# Mutating a minibinder against a polyketide cyclase

The target is a polyketide cyclase from Eubacteriales.

Target sequence: MAEIICTMEERFPAPVETVWNLVTDLDHWQWRSDLKGLTITGPDTFTEHGRDGFSTRFTITCRKANALWEFTLENENLTGTWRGEFRAVEDGTRVTFTERIQPRKWWMRLFARRYLQSQQRRYFEDLQRTLVNRAP

Starting binder: NPAQNSPEYRRLLRALVRLLQRGFGFSERFSRRAVRGMVADGVLPSPEAVRRMIAILAELAAEAAEEDQ

Predicted structure:
Amino acid sequence: MAEIICTMEERFPAPVETVWNLVTDLDHWQWRSDLKGLTITGPDTFTEHGRDGFSTRFTITCRKANALWEFTLENENLTGTWRGEFRAVEDGTRVTFTERIQPRKWWMRLFARRYLQSQQRRYFEDLQRTLVNRAP
Amino acid sequence: NPAQNSPEYRRLLRALVRLLQRGFGFSERFSRRAVRGMVADGVLPSPEAVRRMIAILAELAAEAAEEDQ
Repeated sequence: MAEIICTMEERFPAPVETVWNLVTDLDHWQWRSDLKGLTITGPDTFTEHGRDGFSTRFTITCRKANALWEFTLENENLTGTWRGEFRAVEDGTRVTFTERIQPRKWWMRLFARRYLQSQQRRYFEDLQRTLVNRAP
Repeated sequence: NPAQNSPEYRRLLRALVRLLQRGFGFSERFSRRAVRGMVADGVLPSPEAVRRMIAILAELAAEAAEEDQ
């Protein structure tokens, strides 16, 4: 089965510790416009409840503070992995998200890349907005 | 499934087929096959579910058109 890989990278106007803490704070997820809820289900597991009506289960597989966050993800439509890389740069933080996704249904493959790109863009837009609104 | 027998449901499925053709460039035959797959997989159980799919895919098609310009 062909894997769909989607990578998006953006620079954010905040120190790497600030960006990392915001992204990884599972108790304060409400800055995400695509979610209606998030449930912490275990020490390395959580479930996102999307406004689209789908819930996705995540298992954290790697955590290196201020640098790397990885997890597997699955729901009834897809399985995959997510890799978030964080790097301090002169004017803030560079964040690179990579998703590797296997849609479960053949017809989903027709739209999956565009869907993933749209969701990654929305995530980065939410993150930019939140960091700008909190800037001292 | 009584919701799947309504005239509204059928109109929405036809609209979804047209969206796949016009928004993604698929042939009519392939678009119908994809929509039948969605129905068979239980993702389109009601008119509301079809409207939701249309909204999602219409947004994707619109974003792709903007990027190509």

Every structure and every effect on binding described here comes from computation, not experiment.

## Helix 2 and the loop before it

Round 1: what happens on mutating the binder's alanine 34 to glutamate?

Prediction: affinity decreases sharply. Ala34 only grazes the target's Trp106, Trp107 and Leu110, and the variant has no reliable placement. That greasy patch probably cannot accommodate a longer, charged side chain.

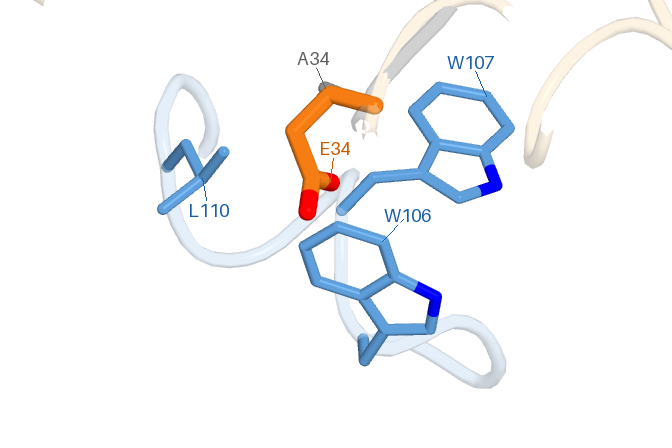
Alanine 34 (gray) to glutamate (orange), overlaid on the earlier pose, with the target's Trp106, Trp107 and Leu110 in blue. Each close-up shows one of several predicted models, with close polar atoms joined by dashes; only those that persist from model to model count as bonds in the text.

Round 2: what about phenylalanine 26 to tyrosine?

Prediction: the binder binds more tightly. In this loop, Phe26 rests against the target's Leu110 and Phe111. Tyrosine gives up Phe111 but keeps Leu110 and hydrogen-bonds to its backbone, the likely source of the gain. This becomes the baseline.

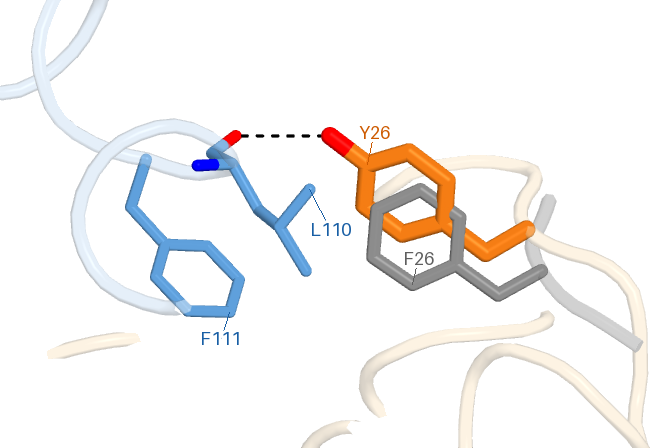
Phenylalanine 26 to tyrosine, with the target's Leu110 and Phe111.

## Helices 1 and 3

Round 3: how does phenylalanine 24 to histidine fare?

Prediction: affinity is essentially unchanged. Phe24, in helix 1, lies against the target's Phe111 and Arg114. Histidine keeps a ring on Phe111 and hydrogen-bonds to Arg114 instead, apparently an even trade. The baseline keeps Phe24.

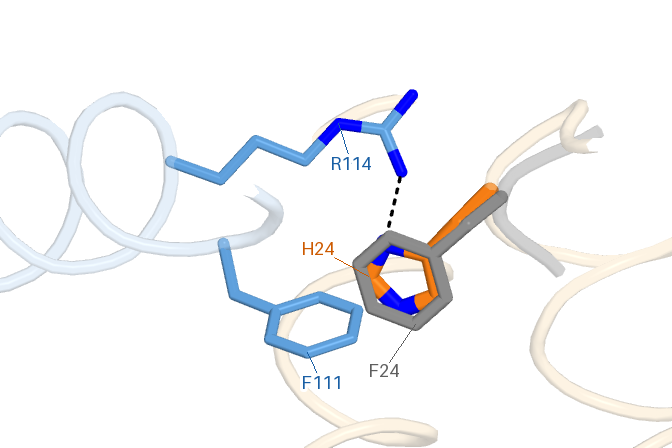
Phenylalanine 24 to histidine, with the target's Phe111 and Arg114.

Round 4: what if we combine leucine 20 to asparagine with leucine 60 to glutamate?

Prediction: the modelled interaction gets much weaker. Leu20 touches the target's Phe111, and Leu60, in helix 3, touches its Tyr115. With both polar, no convincing complex forms. Losing nonpolar cover for those rings may explain it, but the mutations cannot be separated here.

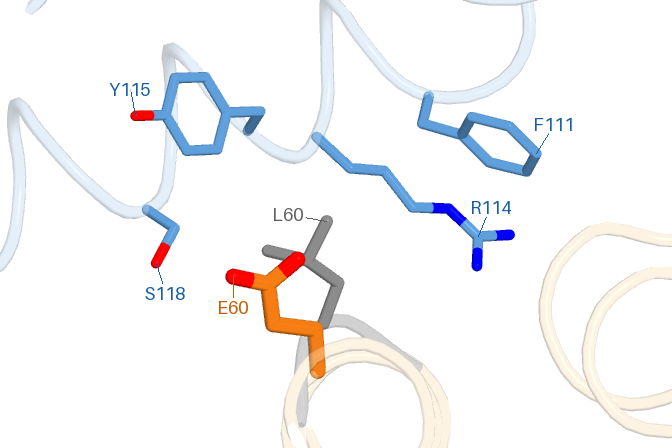
Leucine 60 to glutamate, overlaid on the earlier pose, with the target's Phe111, Arg114, Tyr115 and Ser118.

Round 5: what does leucine 20 to valine do?

Prediction: binding strength hardly moves. Valine still reaches the target's Phe111, so a smaller hydrophobic group seems sufficient. Elsewhere, the binder's Glu63 gains a salt bridge to the target's Arg121. The mutation is not kept.

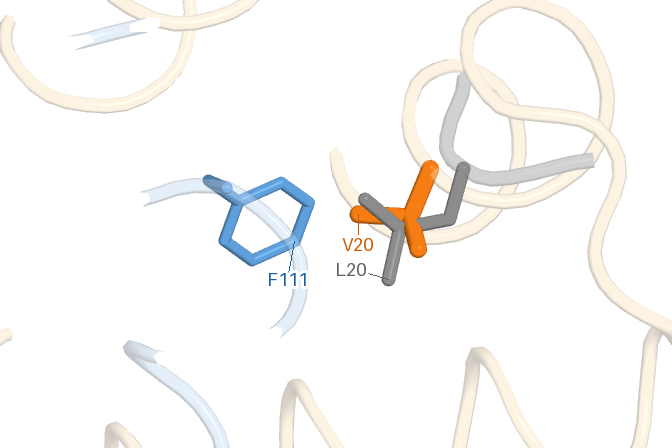
Leucine 20 to valine, with the target's Phe111.

Round 6: and leucine 60 to lysine?

Prediction: this strongly destabilizes the complex. The baseline has leucine against the target's Tyr115, while the lysine variant finds no dependable arrangement. Both charges have now fared badly here, suggesting a need for nonpolar contact.

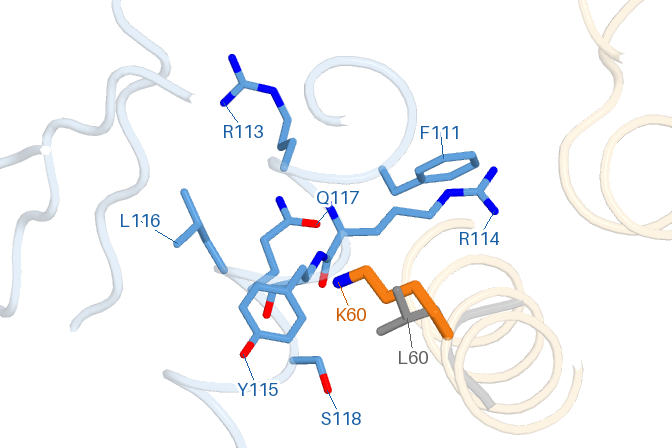
Leucine 60 to lysine, overlaid on the earlier pose, with target residues including Phe111, Arg114 and Tyr115.

## Around the target's Trp107 and Phe111

Round 7: what comes of tyrosine 26 to phenylalanine plus aspartate 41 to leucine?

Prediction: the effect is strongly negative, and the binder's position becomes uncertain. Tyr26 loses the hydroxyl that bonds to the target's Leu110. Asp41, in helix 2, loses the carboxylate that pairs with the target's Lys105 and hydrogen-bonds to Trp107. Since the starting design docks with Phe26, suspicion falls mainly on Leu41.

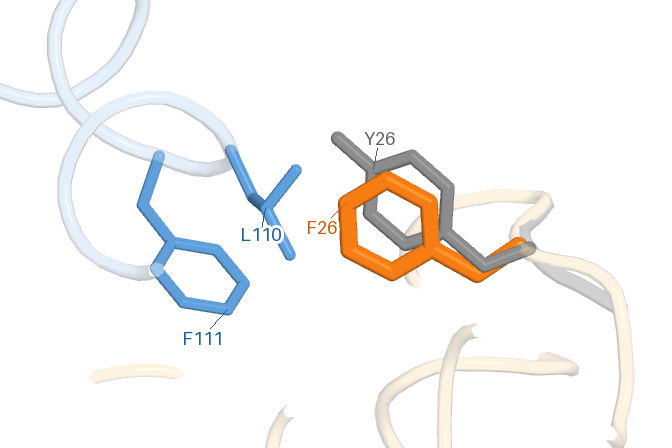
Tyrosine 26 to phenylalanine, overlaid on the earlier pose, with the target's Leu110 and Phe111.

Round 8: how about phenylalanine 24 to glutamine?

Prediction: the binder binds far more weakly. Phe24's contacts with the target's Phe111 and Arg114 give way to an unsettled model. Glutamine can hydrogen-bond, as histidine does, so the missing ring is probably what matters.

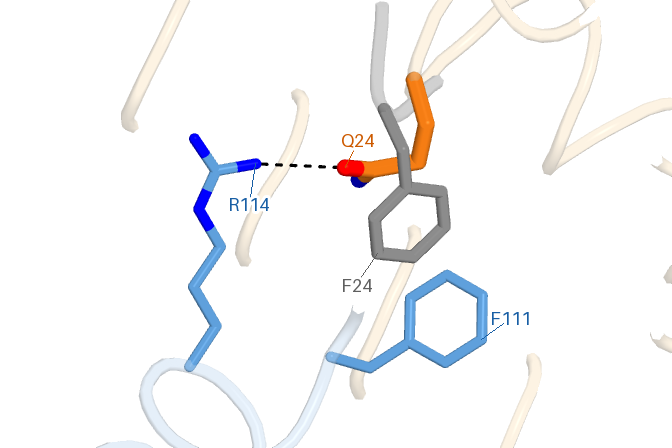
Phenylalanine 24 to glutamine, with the target's Phe111 and Arg114.

Round 9: what follows from arginine 33 to phenylalanine with glycine 37 to valine?

Prediction: affinity decreases steeply, with no trustworthy binding geometry. In helix 2, Arg33 leans on the target's Trp106, while Gly37 just brushes Trp106 and Trp107. Valine may crowd those rings, or phenylalanine may replace the flexible arginine poorly.

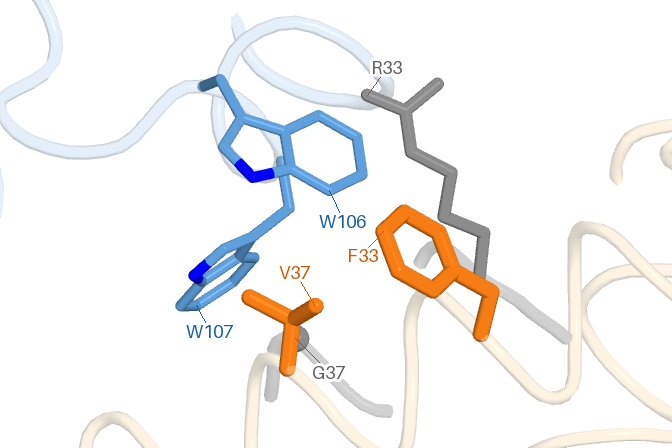
Glycine 37 to valine and arginine 33 to phenylalanine, with the target's Trp106 and Trp107.

Round 10: what does valine 43 to isoleucine bring?

Prediction: the modelled interaction gets much weaker. Val43 meets the target's Trp107 from a loop, and one extra carbon leaves the docking unresolved. The fit may be tight, but the contacts do not explain so large an effect.

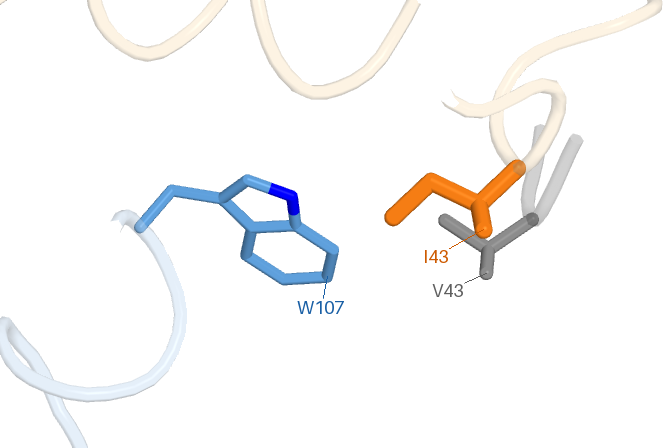
Valine 43 to isoleucine, with the target's Trp107.

Round 11: what about leucine 60 to serine?

Prediction: the complex is greatly destabilized and has no well-defined structure. Serine is small and uncharged, so charge is not the whole story at position 60. Leucine's hydrophobic bulk against the target's Tyr115 seems to be what counts.

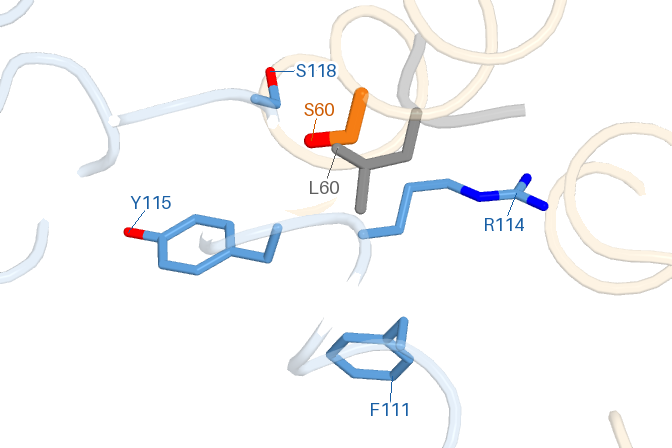
Leucine 60 to serine, with the target's Phe111, Arg114, Tyr115 and Ser118.

Round 12: how does tyrosine 26 to tryptophan play out?

Prediction: the binder binds much more weakly. Tryptophan touches the target's Leu110 and Phe111 but drops the backbone hydrogen bond. The binder's Phe24 leaves the target's Arg114, while the binder's Arg52 and Ile56 meet the target's Asp52. The bigger ring may push the binder out of position.

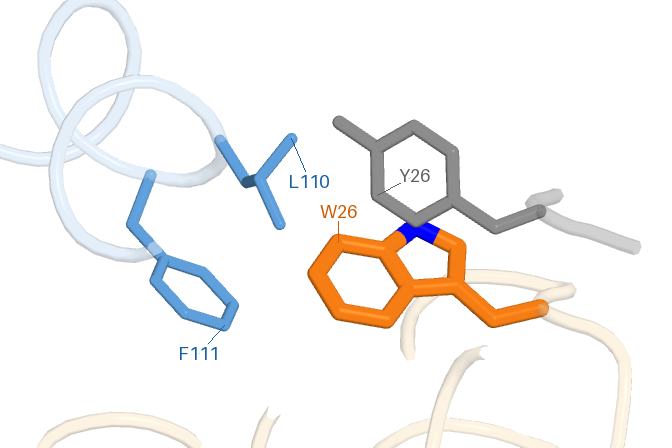
Tyrosine 26 to tryptophan, with the target's Leu110 and Phe111.

## The target's Arg114 to Arg121

Round 13: what happens with glutamate 67 to arginine?

Prediction: affinity stays about level. Glu67, at the end of helix 3, forms a salt bridge with the target's Arg121, and the mutation puts two positive charges close together instead. Perhaps water screens them at this edge. The baseline keeps Glu67.

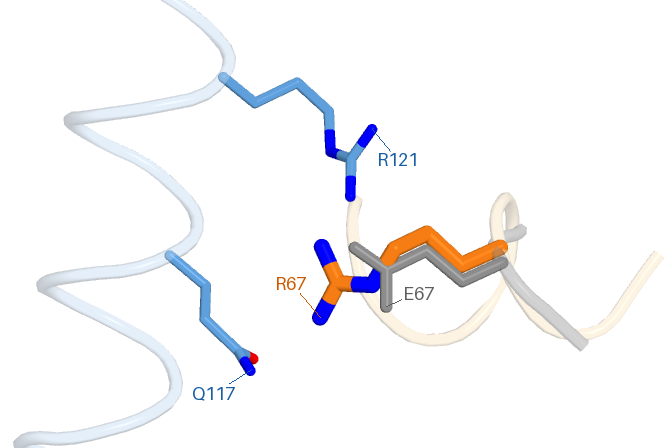
Glutamate 67 to arginine, with the target's Gln117 and Arg121.

Round 14: what if phenylalanine 24 to tyrosine accompanies alanine 34 to arginine?

Prediction: the effect is heavily negative, with no credible docking. Phe24 sits on the target's Phe111 and Arg114, and Ala34 on its Trp106. Another long, charged residue at 34 echoes round 1, although tyrosine's hydroxyl could also be responsible.

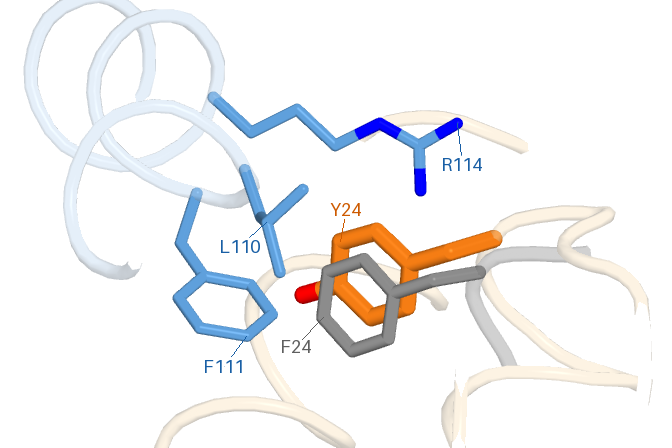
Phenylalanine 24 to tyrosine, with the target's Leu110, Phe111 and Arg114.

Round 15: and phenylalanine 24 to glutamine with glutamate 63 to threonine?

Prediction: affinity decreases drastically, and the model cannot settle on a complex. The pair removes the ring against the target's Phe111 and the carboxylate that hydrogen-bonds to its Ser118. Gln24 alone does similar damage, so this says little about Thr63.

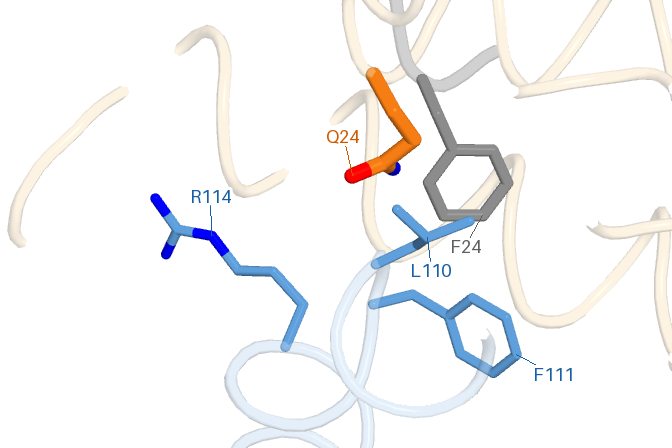
Phenylalanine 24 to glutamine, with the target's Leu110, Phe111 and Arg114.

## The target's Leu110, Phe111 and Tyr115

Round 16: what does isoleucine 56 to phenylalanine do?

Prediction: it stabilizes the complex. Ile56, in helix 3, has no consistent partner, whereas phenylalanine reaches the target's Phe111 and Tyr115, plausibly filling unused space. The binder's Leu60 gains contact with Phe111 as Leu20 and Met38 lose it, and Met53 leaves the target's Trp107. Phe56 joins Tyr26 in the baseline.

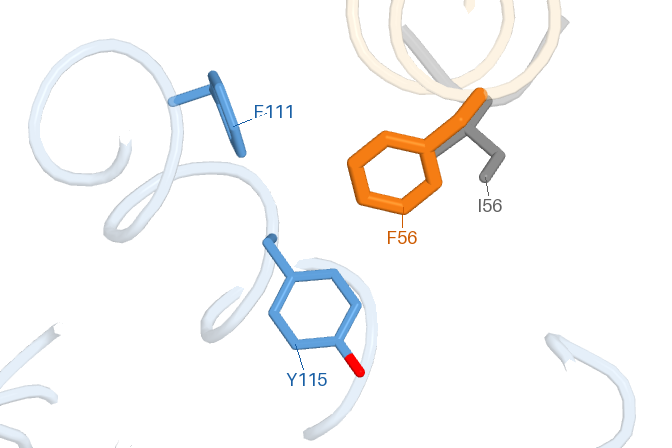
Isoleucine 56 to phenylalanine, with the target's Phe111 and Tyr115.

Round 17: how does tyrosine 26 to phenylalanine fare alone?

Prediction: the modelled interaction gets weaker. Phe26 touches the target's Phe111 but cannot hydrogen-bond to Leu110, and the binder's Gly23 loses its backbone bond to the target's Arg114. The binder's Leu20, Met38 and Met53 regain their contacts, while Phe56 and Leu60 leave Phe111. This supports round 2's reading of the hydroxyl, and Tyr26 stays.

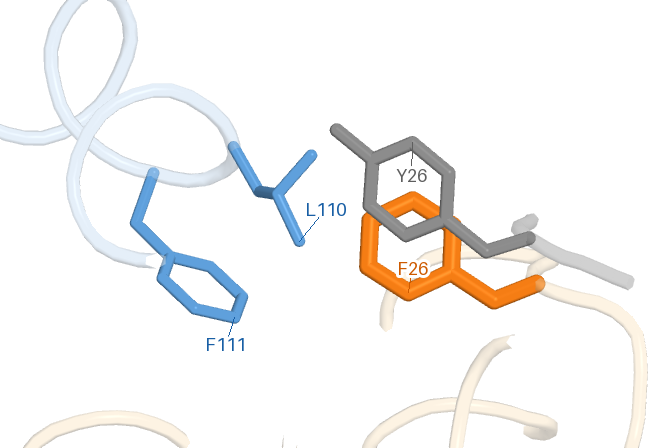
Tyrosine 26 to phenylalanine, with the target's Leu110 and Phe111.

Round 18: what about methionine 38 to tryptophan with phenylalanine 56 to isoleucine?

Prediction: the binder binds far more weakly and has no clear orientation. Met38, in helix 2, lies against the target's Trp107, and Phe56 against its Phe111 and Tyr115. The previous baseline docks with Ile56, so Trp38's rigid bulk is the likelier main cause.

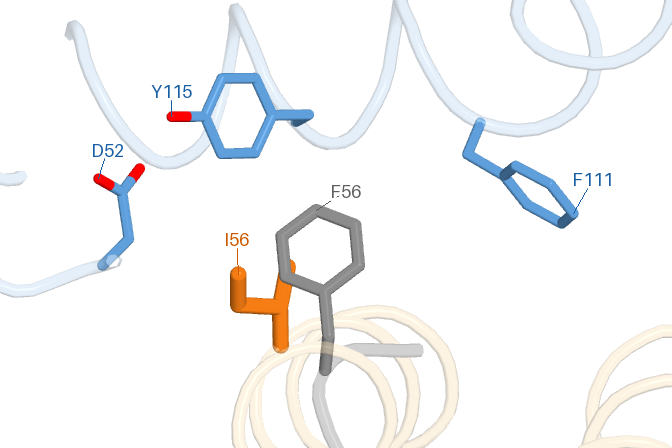
Phenylalanine 56 to isoleucine, with the target's Asp52, Phe111 and Tyr115.

Round 19: what comes of leucine 20 to valine together with phenylalanine 24 to histidine?

Prediction: affinity increases. Val20 reaches the target's Phe111, which Leu20 no longer does, and His24 keeps that contact while hydrogen-bonding to Arg114. The binder's Met38 returns to Phe111 as Phe56 and Leu60 leave it. Its Met53 regains the target's Trp107, and its Glu67 settles against Arg121. Each mutation was neutral before Phe56 arrived, so the gain may depend on the combination or that new context. Both are kept.

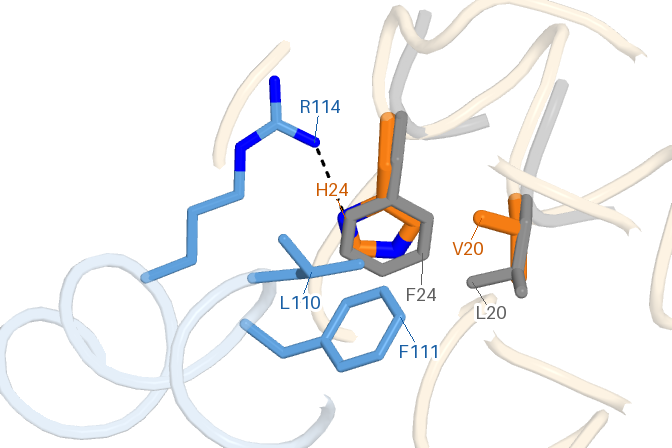
Phenylalanine 24 to histidine and leucine 20 to valine, with the target's Leu110, Phe111 and Arg114.

## The whole interface

The best design carries Val20, His24, Tyr26 and Phe56. It is predicted to bind much more tightly than the starting binder, with a confidently modelled interface.

Final binder: NPAQNSPEYRRLLRALVRLVQRGHGYSERFSRRAVRGMVADGVLPSPEAVRRMIAFLAELAAEAAEEDQ

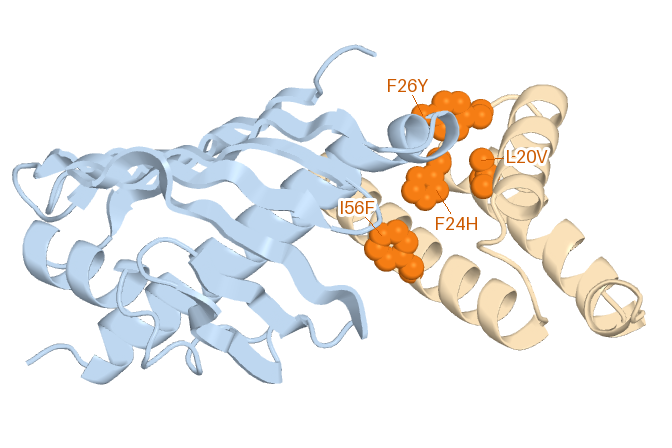
The final complex, with the target pale blue, the binder pale orange and the mutated side chains as orange spheres.

The predictions favor a close, largely nonpolar fit around the target's Trp106, Trp107, Leu110, Phe111 and Tyr115. The binder's Phe30, Met38, Val43, Met53 and Leu57 supply much of it, along with a small hydrophobic residue at 20, phenylalanine at 56 and leucine at 60.

They also favor well-placed polar groups on the binder: tyrosine at 26 for the target's Leu110 backbone, a histidine ring at 24 for Phe111 and Arg114, and probably aspartate at 41 for Lys105 and Trp107. The binder's Glu63 and Glu67 pair with the target's Arg121, though the charge at 67 appears dispensable.

The models argue against polar or charged residues at binder position 60, long charged ones at 34, glutamine at 24, tryptophan at 26 and isoleucine at 43. Extra bulk at 37 or 38 also looks risky, though it appears only in paired mutations.